# Side-chain recognition between a nanobody and a winged helix-turn-helix protein

The target is a winged helix-turn-helix domain-containing protein from Snodgrassella.

Target sequence, possibly a single domain of the protein: MTTKAAQTIQILEYMRAGNSITPIEALQLFGCMRLGARIYDLKQDGHVINTLMVKDEKSGVRYARYSLASLD

Starting nanobody, numbered sequentially along the chain: EVQLVESGGGLVQAGGSLGLSCSASGLTSSLLITGWYRQAPGKQREFVARIFSNGYLEYADTVKGRFTISRDNAKNTVYLQMNSLKPEDTAVYYCSSYSRGGSTYWGQGTLVTVSS

In silico complex, binder last:
Amino acid sequence: MTTKAAQTIQILEYMRAGNSITPIEALQLFGCMRLGARIYDLKQDGHVINTLMVKDEKSGVRYARYSLASLD
Amino acid sequence: EVQLVESGGGLVQAGGSLGLSCSASGLTSSLLITGWYRQAPGKQREFVARIFSNGYLEYADTVKGRFTISRDNAKNTVYLQMNSLKPEDTAVYYCSSYSRGGSTYWGQGTLVTVSS
Repeated sequence: MTTKAAQTIQILEYMRAGNSITPIEALQLFGCMRLGARIYDLKQDGHVINTLMVKDEKSGVRYARYSLASLD
Repeated sequence: EVQLVESGGGLVQAGGSLGLSCSASGLTSSLLITGWYRQAPGKQREFVARIFSNGYLEYADTVKGRFTISRDNAKNTVYLQMNSLKPEDTAVYYCSSYSRGGSTYWGQGTLVTVSS
């Protein structure tokens, strides 16, 4: 199993358990530096994923918070 | 068995404050994240705030500047101080944690009602 595949599974299972996920969470929990790419892969696999755009107040950087549209 | 127990919910007037607690027991591994989600009637559960084991904090944009999350490691307890409450904050608030072992735990929830 590749590192990308392992991260994708971890992120999916984290969201299936009811969590939302942000890039910093993906990095700290799973070592994933490209959460958007993993979310794209999950969408291509047929998962319906909610995206909420948020702004980091300190840096002004915008990032996404992702969650599954329905929990399974 | 790991249990998360929320407390502190109740009825409060708009503009008021309320403090929530989440106590963890039965831990077999350390918690990497503990935080709060909320669910209003007829709505999806949404993220509110979380605290990482390294002290990093995340807040939903809708609560920034009004809510503060904190932790007492000696008590295995995480707190959510809610200030400047609005009727839109009315929801069942759920404590959630993610352990080093890869498991997610949820509490049963505590109702917060903010009246105008």

All structures and effects on binding described here are a model's predictions, and none has been measured.

## 1. F to L at position 52

The first swap is F to L at position 52, in the binder's CDR2. The aromatic ring lies against I24, E25 and Q28 on a target helix. Given this swap, the binder is predicted to bind the target more readily.

L52 keeps the contacts with E25 and Q28 but no longer reaches I24. Nearby, the binder's E58 comes to rest against the target's E25, and its R50 loses a hydrogen bond to the target's S20. A smaller hydrophobic side chain may let the loop settle more comfortably against the helix. This variant becomes the reference, the design on which further swaps are made and against which they are judged.

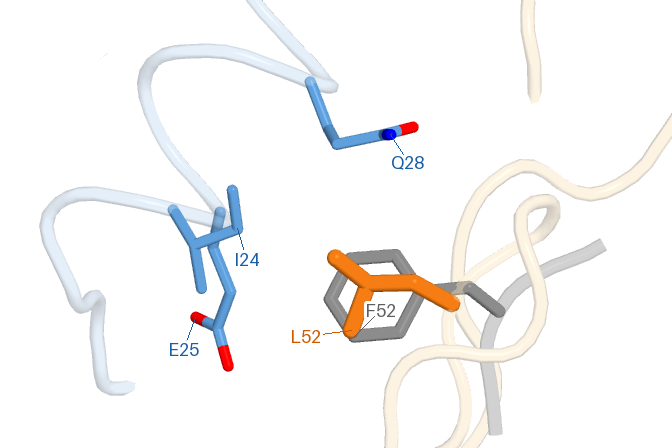
F to L at position 52 beside target I24, E25 and Q28, with the old side chain in gray, the new one in orange and the target's residues in blue. In every panel, a dashed line is a polar contact in that particular model; the text counts only contacts that most of the models share.

## 2. L to K at position 32 and I to F at position 33

This step makes two swaps in CDR1, L to K at position 32 and I to F at position 33. Both original residues touch the target's L29, and I33 also meets its E25. Predicted affinity for the double variant falls sharply.

The model finds no reliable placement for this binder. Lysine brings a charge to a hydrophobic contact, and phenylalanine may be too bulky for the space beside the helix. Either could be responsible, and the reference is kept.

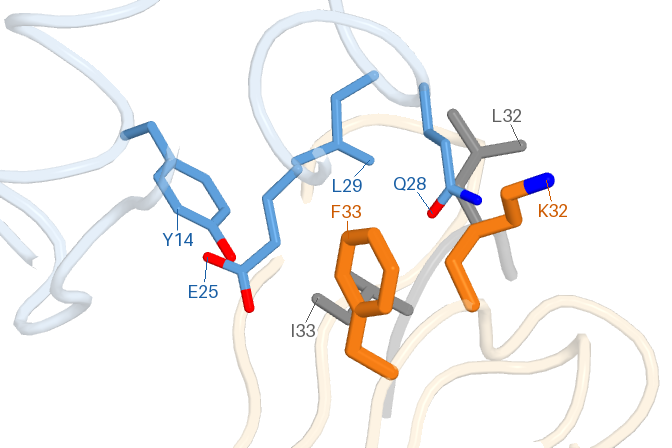
L to K at position 32 and I to F at position 33, with target Y14, E25, Q28 and L29.

## 3. N to S at position 54

The swap is N to S at position 54 of CDR2, where the asparagine rests against the target's Q28. Carrying it, the binder is predicted to be much impaired in binding relative to the reference.

No dependable complex emerges. Serine is shorter and may fail to reach Q28 in this setting, although the contacts alone do not explain so large an effect. The swap is set aside.

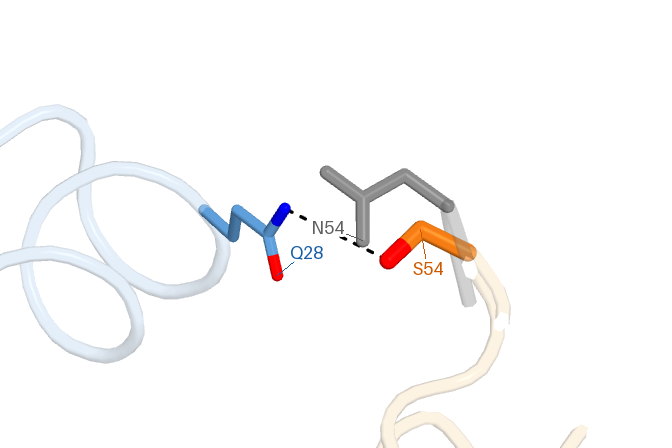
N to S at position 54, with target Q28.

## 4. I to L at position 33 and N to S at position 54

Here I to L at position 33 is combined with N to S at position 54. In the reference, I33 lies against the target's E25 and L29, and N54 against its Q28. With both swaps, the binder is expected to bind the target more avidly.

L33 keeps the same partners, while S54 forms a hydrogen bond to Q28. This variant differs from that of step 3 only at position 33, so leucine is what makes the serine-containing design workable in the model. Moving the side chain's branch one carbon away from the backbone may let the binder sit where the short hydroxyl can reach Q28. Both swaps enter the reference.

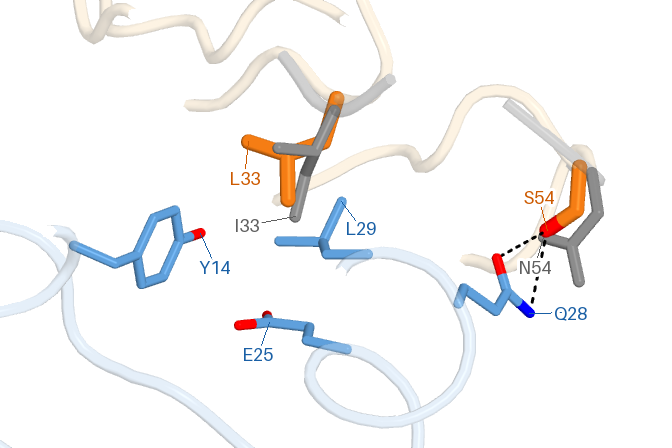
I to L at position 33 and N to S at position 54, with target Y14, E25, Q28 and L29.

## 5. Y to H at position 59

The swap is Y to H at position 59, a CDR2 residue with no consistent target contact. Bearing histidine, the binder is predicted to bind about as before.

H59 only grazes E57 in a target loop, which appears too marginal an encounter to matter. The reference retains Y59.

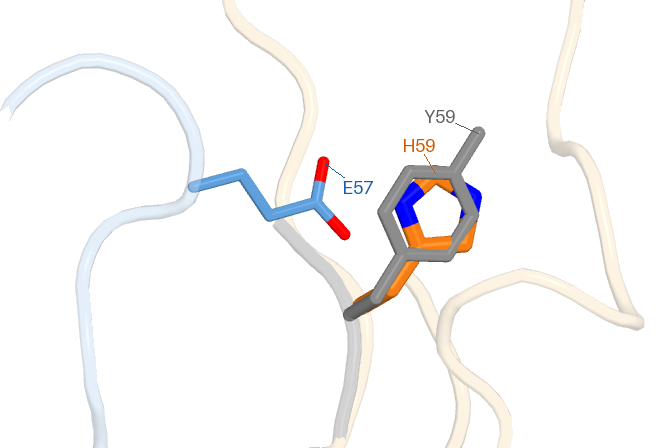
Y to H at position 59, with target E57.

## 6. Y to F at position 98

This step changes Y to F at position 98 in CDR3. The tyrosine sits against a hydrophobic group of target helix residues, Y14, L29 and F30. Predicted affinity for the variant drops steeply.

The binder can no longer be placed with confidence, though only a hydroxyl has been removed. That group may help orient the ring or suit a partly polar edge of the patch. No hydrogen bond from it to the target is evident, however, so the contacts leave the result unexplained. Y98 stays.

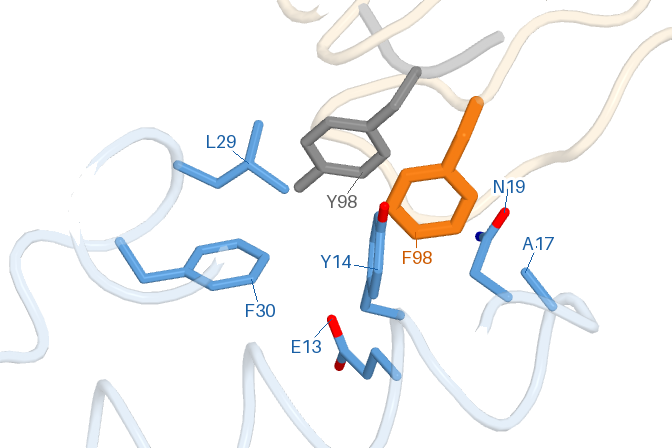
Y to F at position 98, with target E13, Y14, A17, N19, L29 and F30.

## 7. L to F at position 52 and S to N at position 54

Two CDR2 residues return to their starting identities, L to F at position 52 and S to N at position 54. In the reference, L52 touches the target's E25 and Q28, and S54 is hydrogen-bonded to Q28. Carrying this pair, the binder is severely impaired in modelled binding.

Its position on the target becomes uncertain. The variant is simply the starting design with L33, so that leucine is evidently not helpful in every setting. It probably needs a smaller side chain at 52, at 54 or at both, since all three face the same helix. The reference is unchanged.

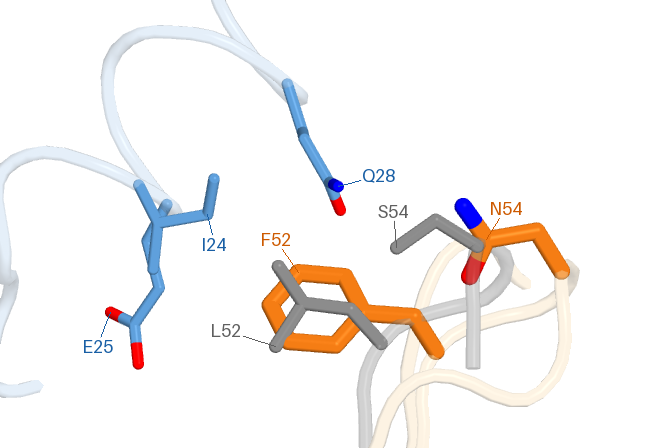
L to F at position 52 and S to N at position 54, with target I24, E25 and Q28.

## 8. Y to K at position 56

The swap is Y to K at position 56 of CDR2, where the ring covers the target's I24. With lysine, the binder may well bind far less avidly, according to the prediction.

The model settles on no clear binding arrangement. A flexible, charged chain is probably a poor substitute for a broad ring over isoleucine, especially as L52 does not reach I24. The tyrosine is kept.

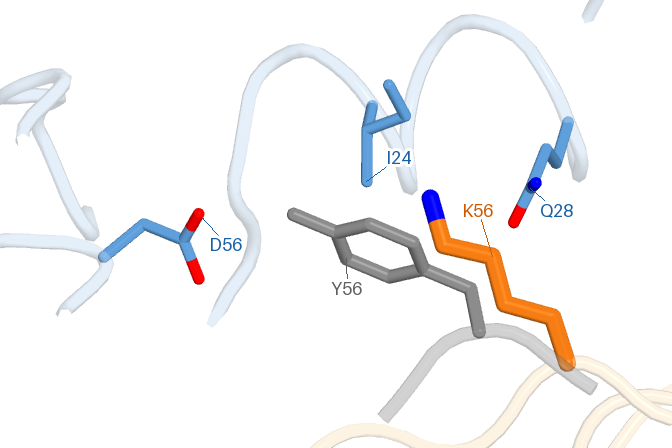
Y to K at position 56, with target I24, Q28 and D56.

## 9. E to H at position 58

This step changes E to H at position 58 in CDR2. The glutamate hydrogen-bonds to the target's T22 and forms a salt bridge with R65 on a target strand, while lying against the like-charged E25. Given histidine, the binder is predicted to bind much less readily.

No trustworthy pose results. Histidine can form hydrogen bonds but offers no negative charge to R65, and that loss plausibly outweighs any relief from repulsion by E25. E58 remains in the reference.

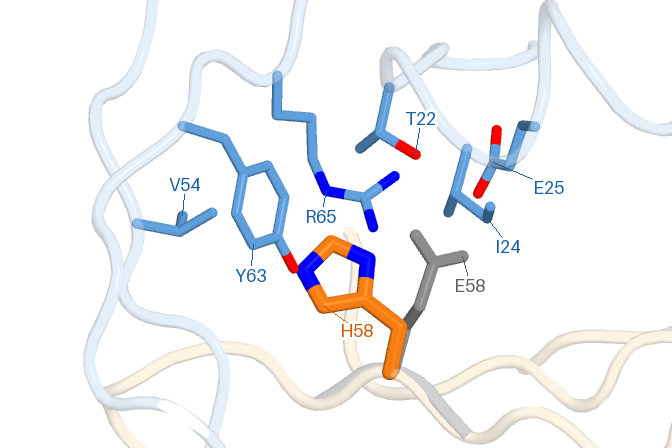
E to H at position 58, laid onto the earlier design's pose, with target T22, I24, E25, V54, Y63 and R65.

## 10. E to M at position 58

The swap is E to M at position 58, again replacing the partner of the target's T22 and R65. Predicted affinity for this variant goes down heavily.

Its placement is also unresolved. Methionine has a similar reach to glutamate but lacks the carboxylate. Together with step 9, this suggests that the site needs the acidic group, and that filling the space is insufficient. The swap is discarded.

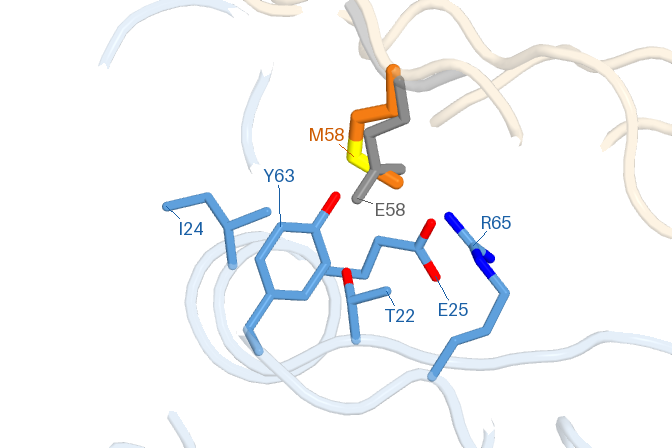
E to M at position 58, laid onto the earlier design's pose, with target T22, I24, E25, Y63 and R65.

## 11. T to S at position 104

This step changes T to S at position 104 in CDR3. The threonine nestles against the target's A17 and hydrogen-bonds to N19 in the following loop. Carrying serine, the binder is computed to be greatly impaired in binding.

The model gives no secure complex. Serine retains the hydroxyl but lacks the methyl group, which may both supply contact with A17 and hold the hydroxyl toward N19. T104 is retained.

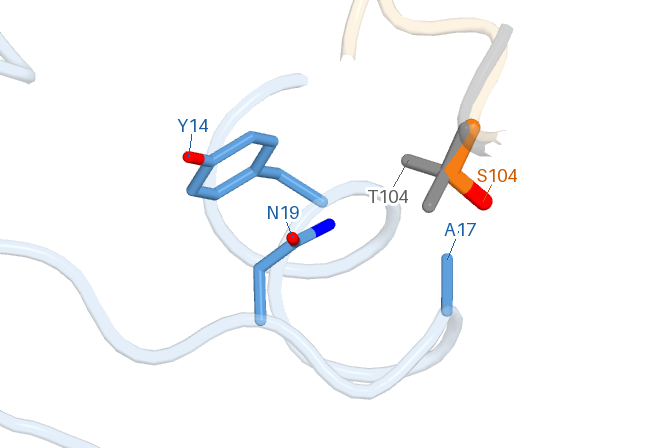
T to S at position 104, laid onto the earlier design's pose, with target Y14, A17 and N19.

## 12. Y to I at position 59

The swap is Y to I at position 59, where the tyrosine has no regular partner on the target. With isoleucine, the binder is expected to bind about as avidly as before.

I59 likewise makes no lasting contact. Tyrosine, histidine and isoleucine all fare similarly, suggesting that this side chain lies outside the working interface. The reference stays as it is.

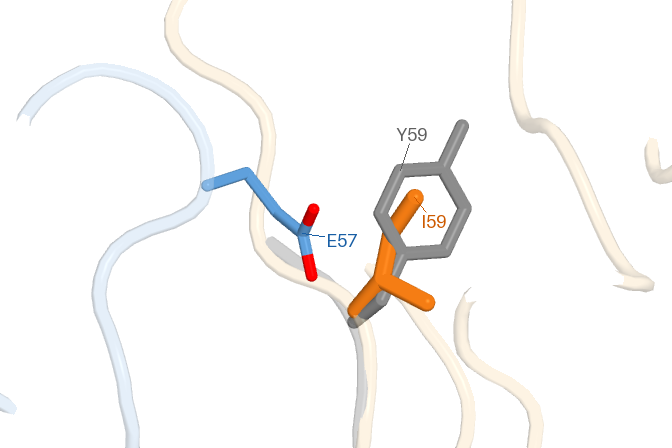
Y to I at position 59, with target E57.

## 13. S to D at position 54

This step changes S to D at position 54, replacing the binder's hydrogen-bond partner for the target's Q28. Bearing aspartate, the binder is predicted to bind far less readily.

A well-defined pose is lost. Aspartate could accept a hydrogen bond from glutamine, but it is larger than serine and brings negative charge toward a helix that already carries E25. Size or charge may be the obstacle, and S54 is kept.

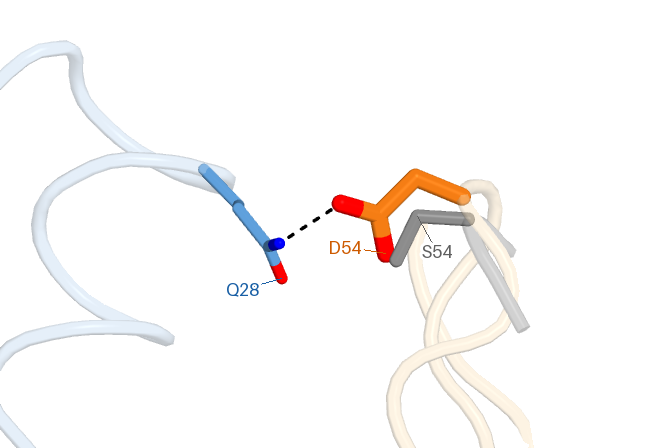
S to D at position 54, with target Q28.

## 14. Y to S at position 56

The swap is Y to S at position 56, removing the ring that lies over the target's I24. Predicted affinity for the variant declines markedly.

The model cannot seat this binder convincingly. Serine offers a hydroxyl but almost no nonpolar surface. Since both a long charged residue and a short polar one fare badly here, hydrophobic cover for I24 is the likely requirement. Y56 stays.

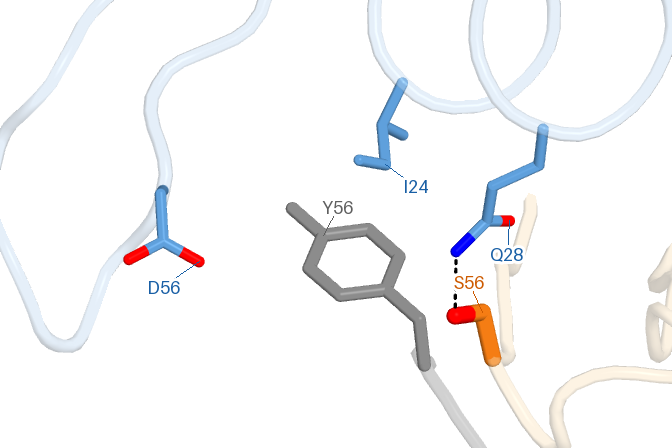
Y to S at position 56, with target I24, Q28 and D56.

## 15. L to M at position 33 and R to D at position 50

This step combines L to M at position 33 in CDR1 with R to D at position 50 in CDR2. L33 touches the target's E25 and L29. R50 lies along E25 in a salt bridge and hydrogen-bonds to the target's Y14 and the backbone of S20, but it is also close to the positively charged R65. Carrying both swaps, the binder is strongly impaired in predicted binding.

No credible arrangement is found. Aspartate would put a negative charge near both the target's E25 and the binder's own E58, while methionine alters a shape-sensitive contact. Their effects cannot be separated, and neither is adopted.

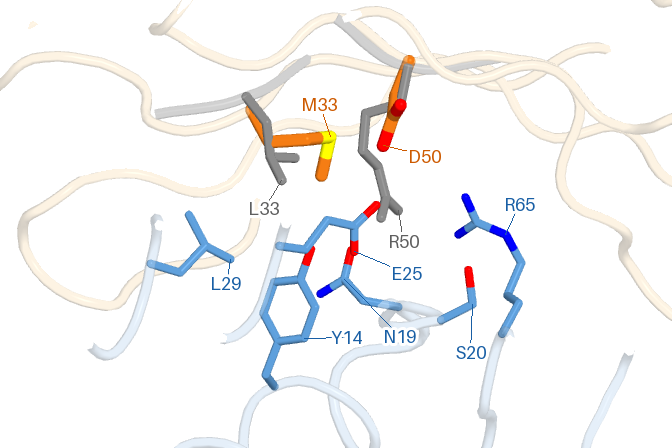
L to M at position 33 and R to D at position 50, laid onto the earlier design's pose, with target Y14, N19, S20, E25, L29 and R65.

## 16. R to N at position 50

The swap is R to N at position 50, replacing the arginine that engages the target's Y14, S20 and E25 while sitting near its R65. With asparagine, the binder is predicted to bind far more avidly.

N50 hydrogen-bonds to E25, giving up the salt bridge and the bonds to Y14 and S20. A compact, neutral amide probably satisfies E25 without repelling R65 or crowding the interface. Arginine's richer set of contacts may thus have come at a greater cost than it repaid. This variant becomes the reference.

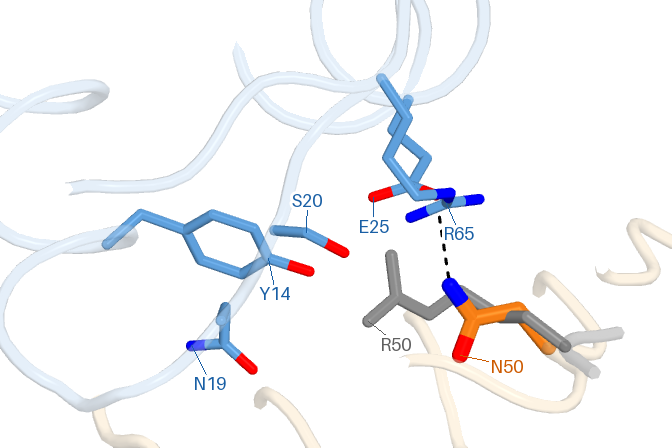
R to N at position 50, with target Y14, N19, S20, E25 and R65.

## What the predictions favor

The best design overall is that of step 16, with L33, N50, L52 and S54 in place of the starting residues. Its interface is modelled with confidence, and its predicted binding is far better than that of the starting nanobody.

Final sequence: EVQLVESGGGLVQAGGSLGLSCSASGLTSSLLLTGWYRQAPGKQREFVANILSSGYLEYADTVKGRFTISRDNAKNTVYLQMNSLKPEDTAVYYCSSYSRGGSTYWGQGTLVTVSS

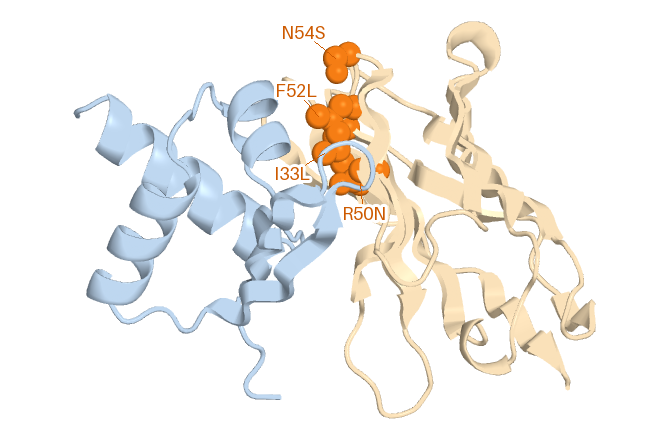
The whole final complex, with the target in pale blue, the binder in pale orange and the side chains that differ from the start as orange spheres.

Along the target helix bearing I24, E25, Q28 and L29, the predictions favor leucines at binder positions 32, 33 and 52, a small hydroxyl at 54 for Q28, and an aromatic ring at 56 over I24. Positions 33, 52 and 54 are best chosen together, because a residue that suits one combination can fare badly in another.

Around the target's oppositely charged E25 and R65, the favored pairing is a neutral amide at binder position 50 and glutamate at 58, which also bonds to the target's T22. In CDR3, the model prefers tyrosine at 98 against the target's Y14, L29 and F30, and threonine at 104 beside its A17 and N19. The framework residues Y37, F47, D61, K64 and W106 also touch the target, but their preferences are untested. Position 59 tolerates both replacements tried.

The predictions argue against a charge at binder position 50 or 54, loss of the acid at 58 or the ring at 56, and lysine at 32 combined with phenylalanine at 33. They also disfavor seemingly mild trims, such as removing the hydroxyl of Y98 or the methyl group of T104.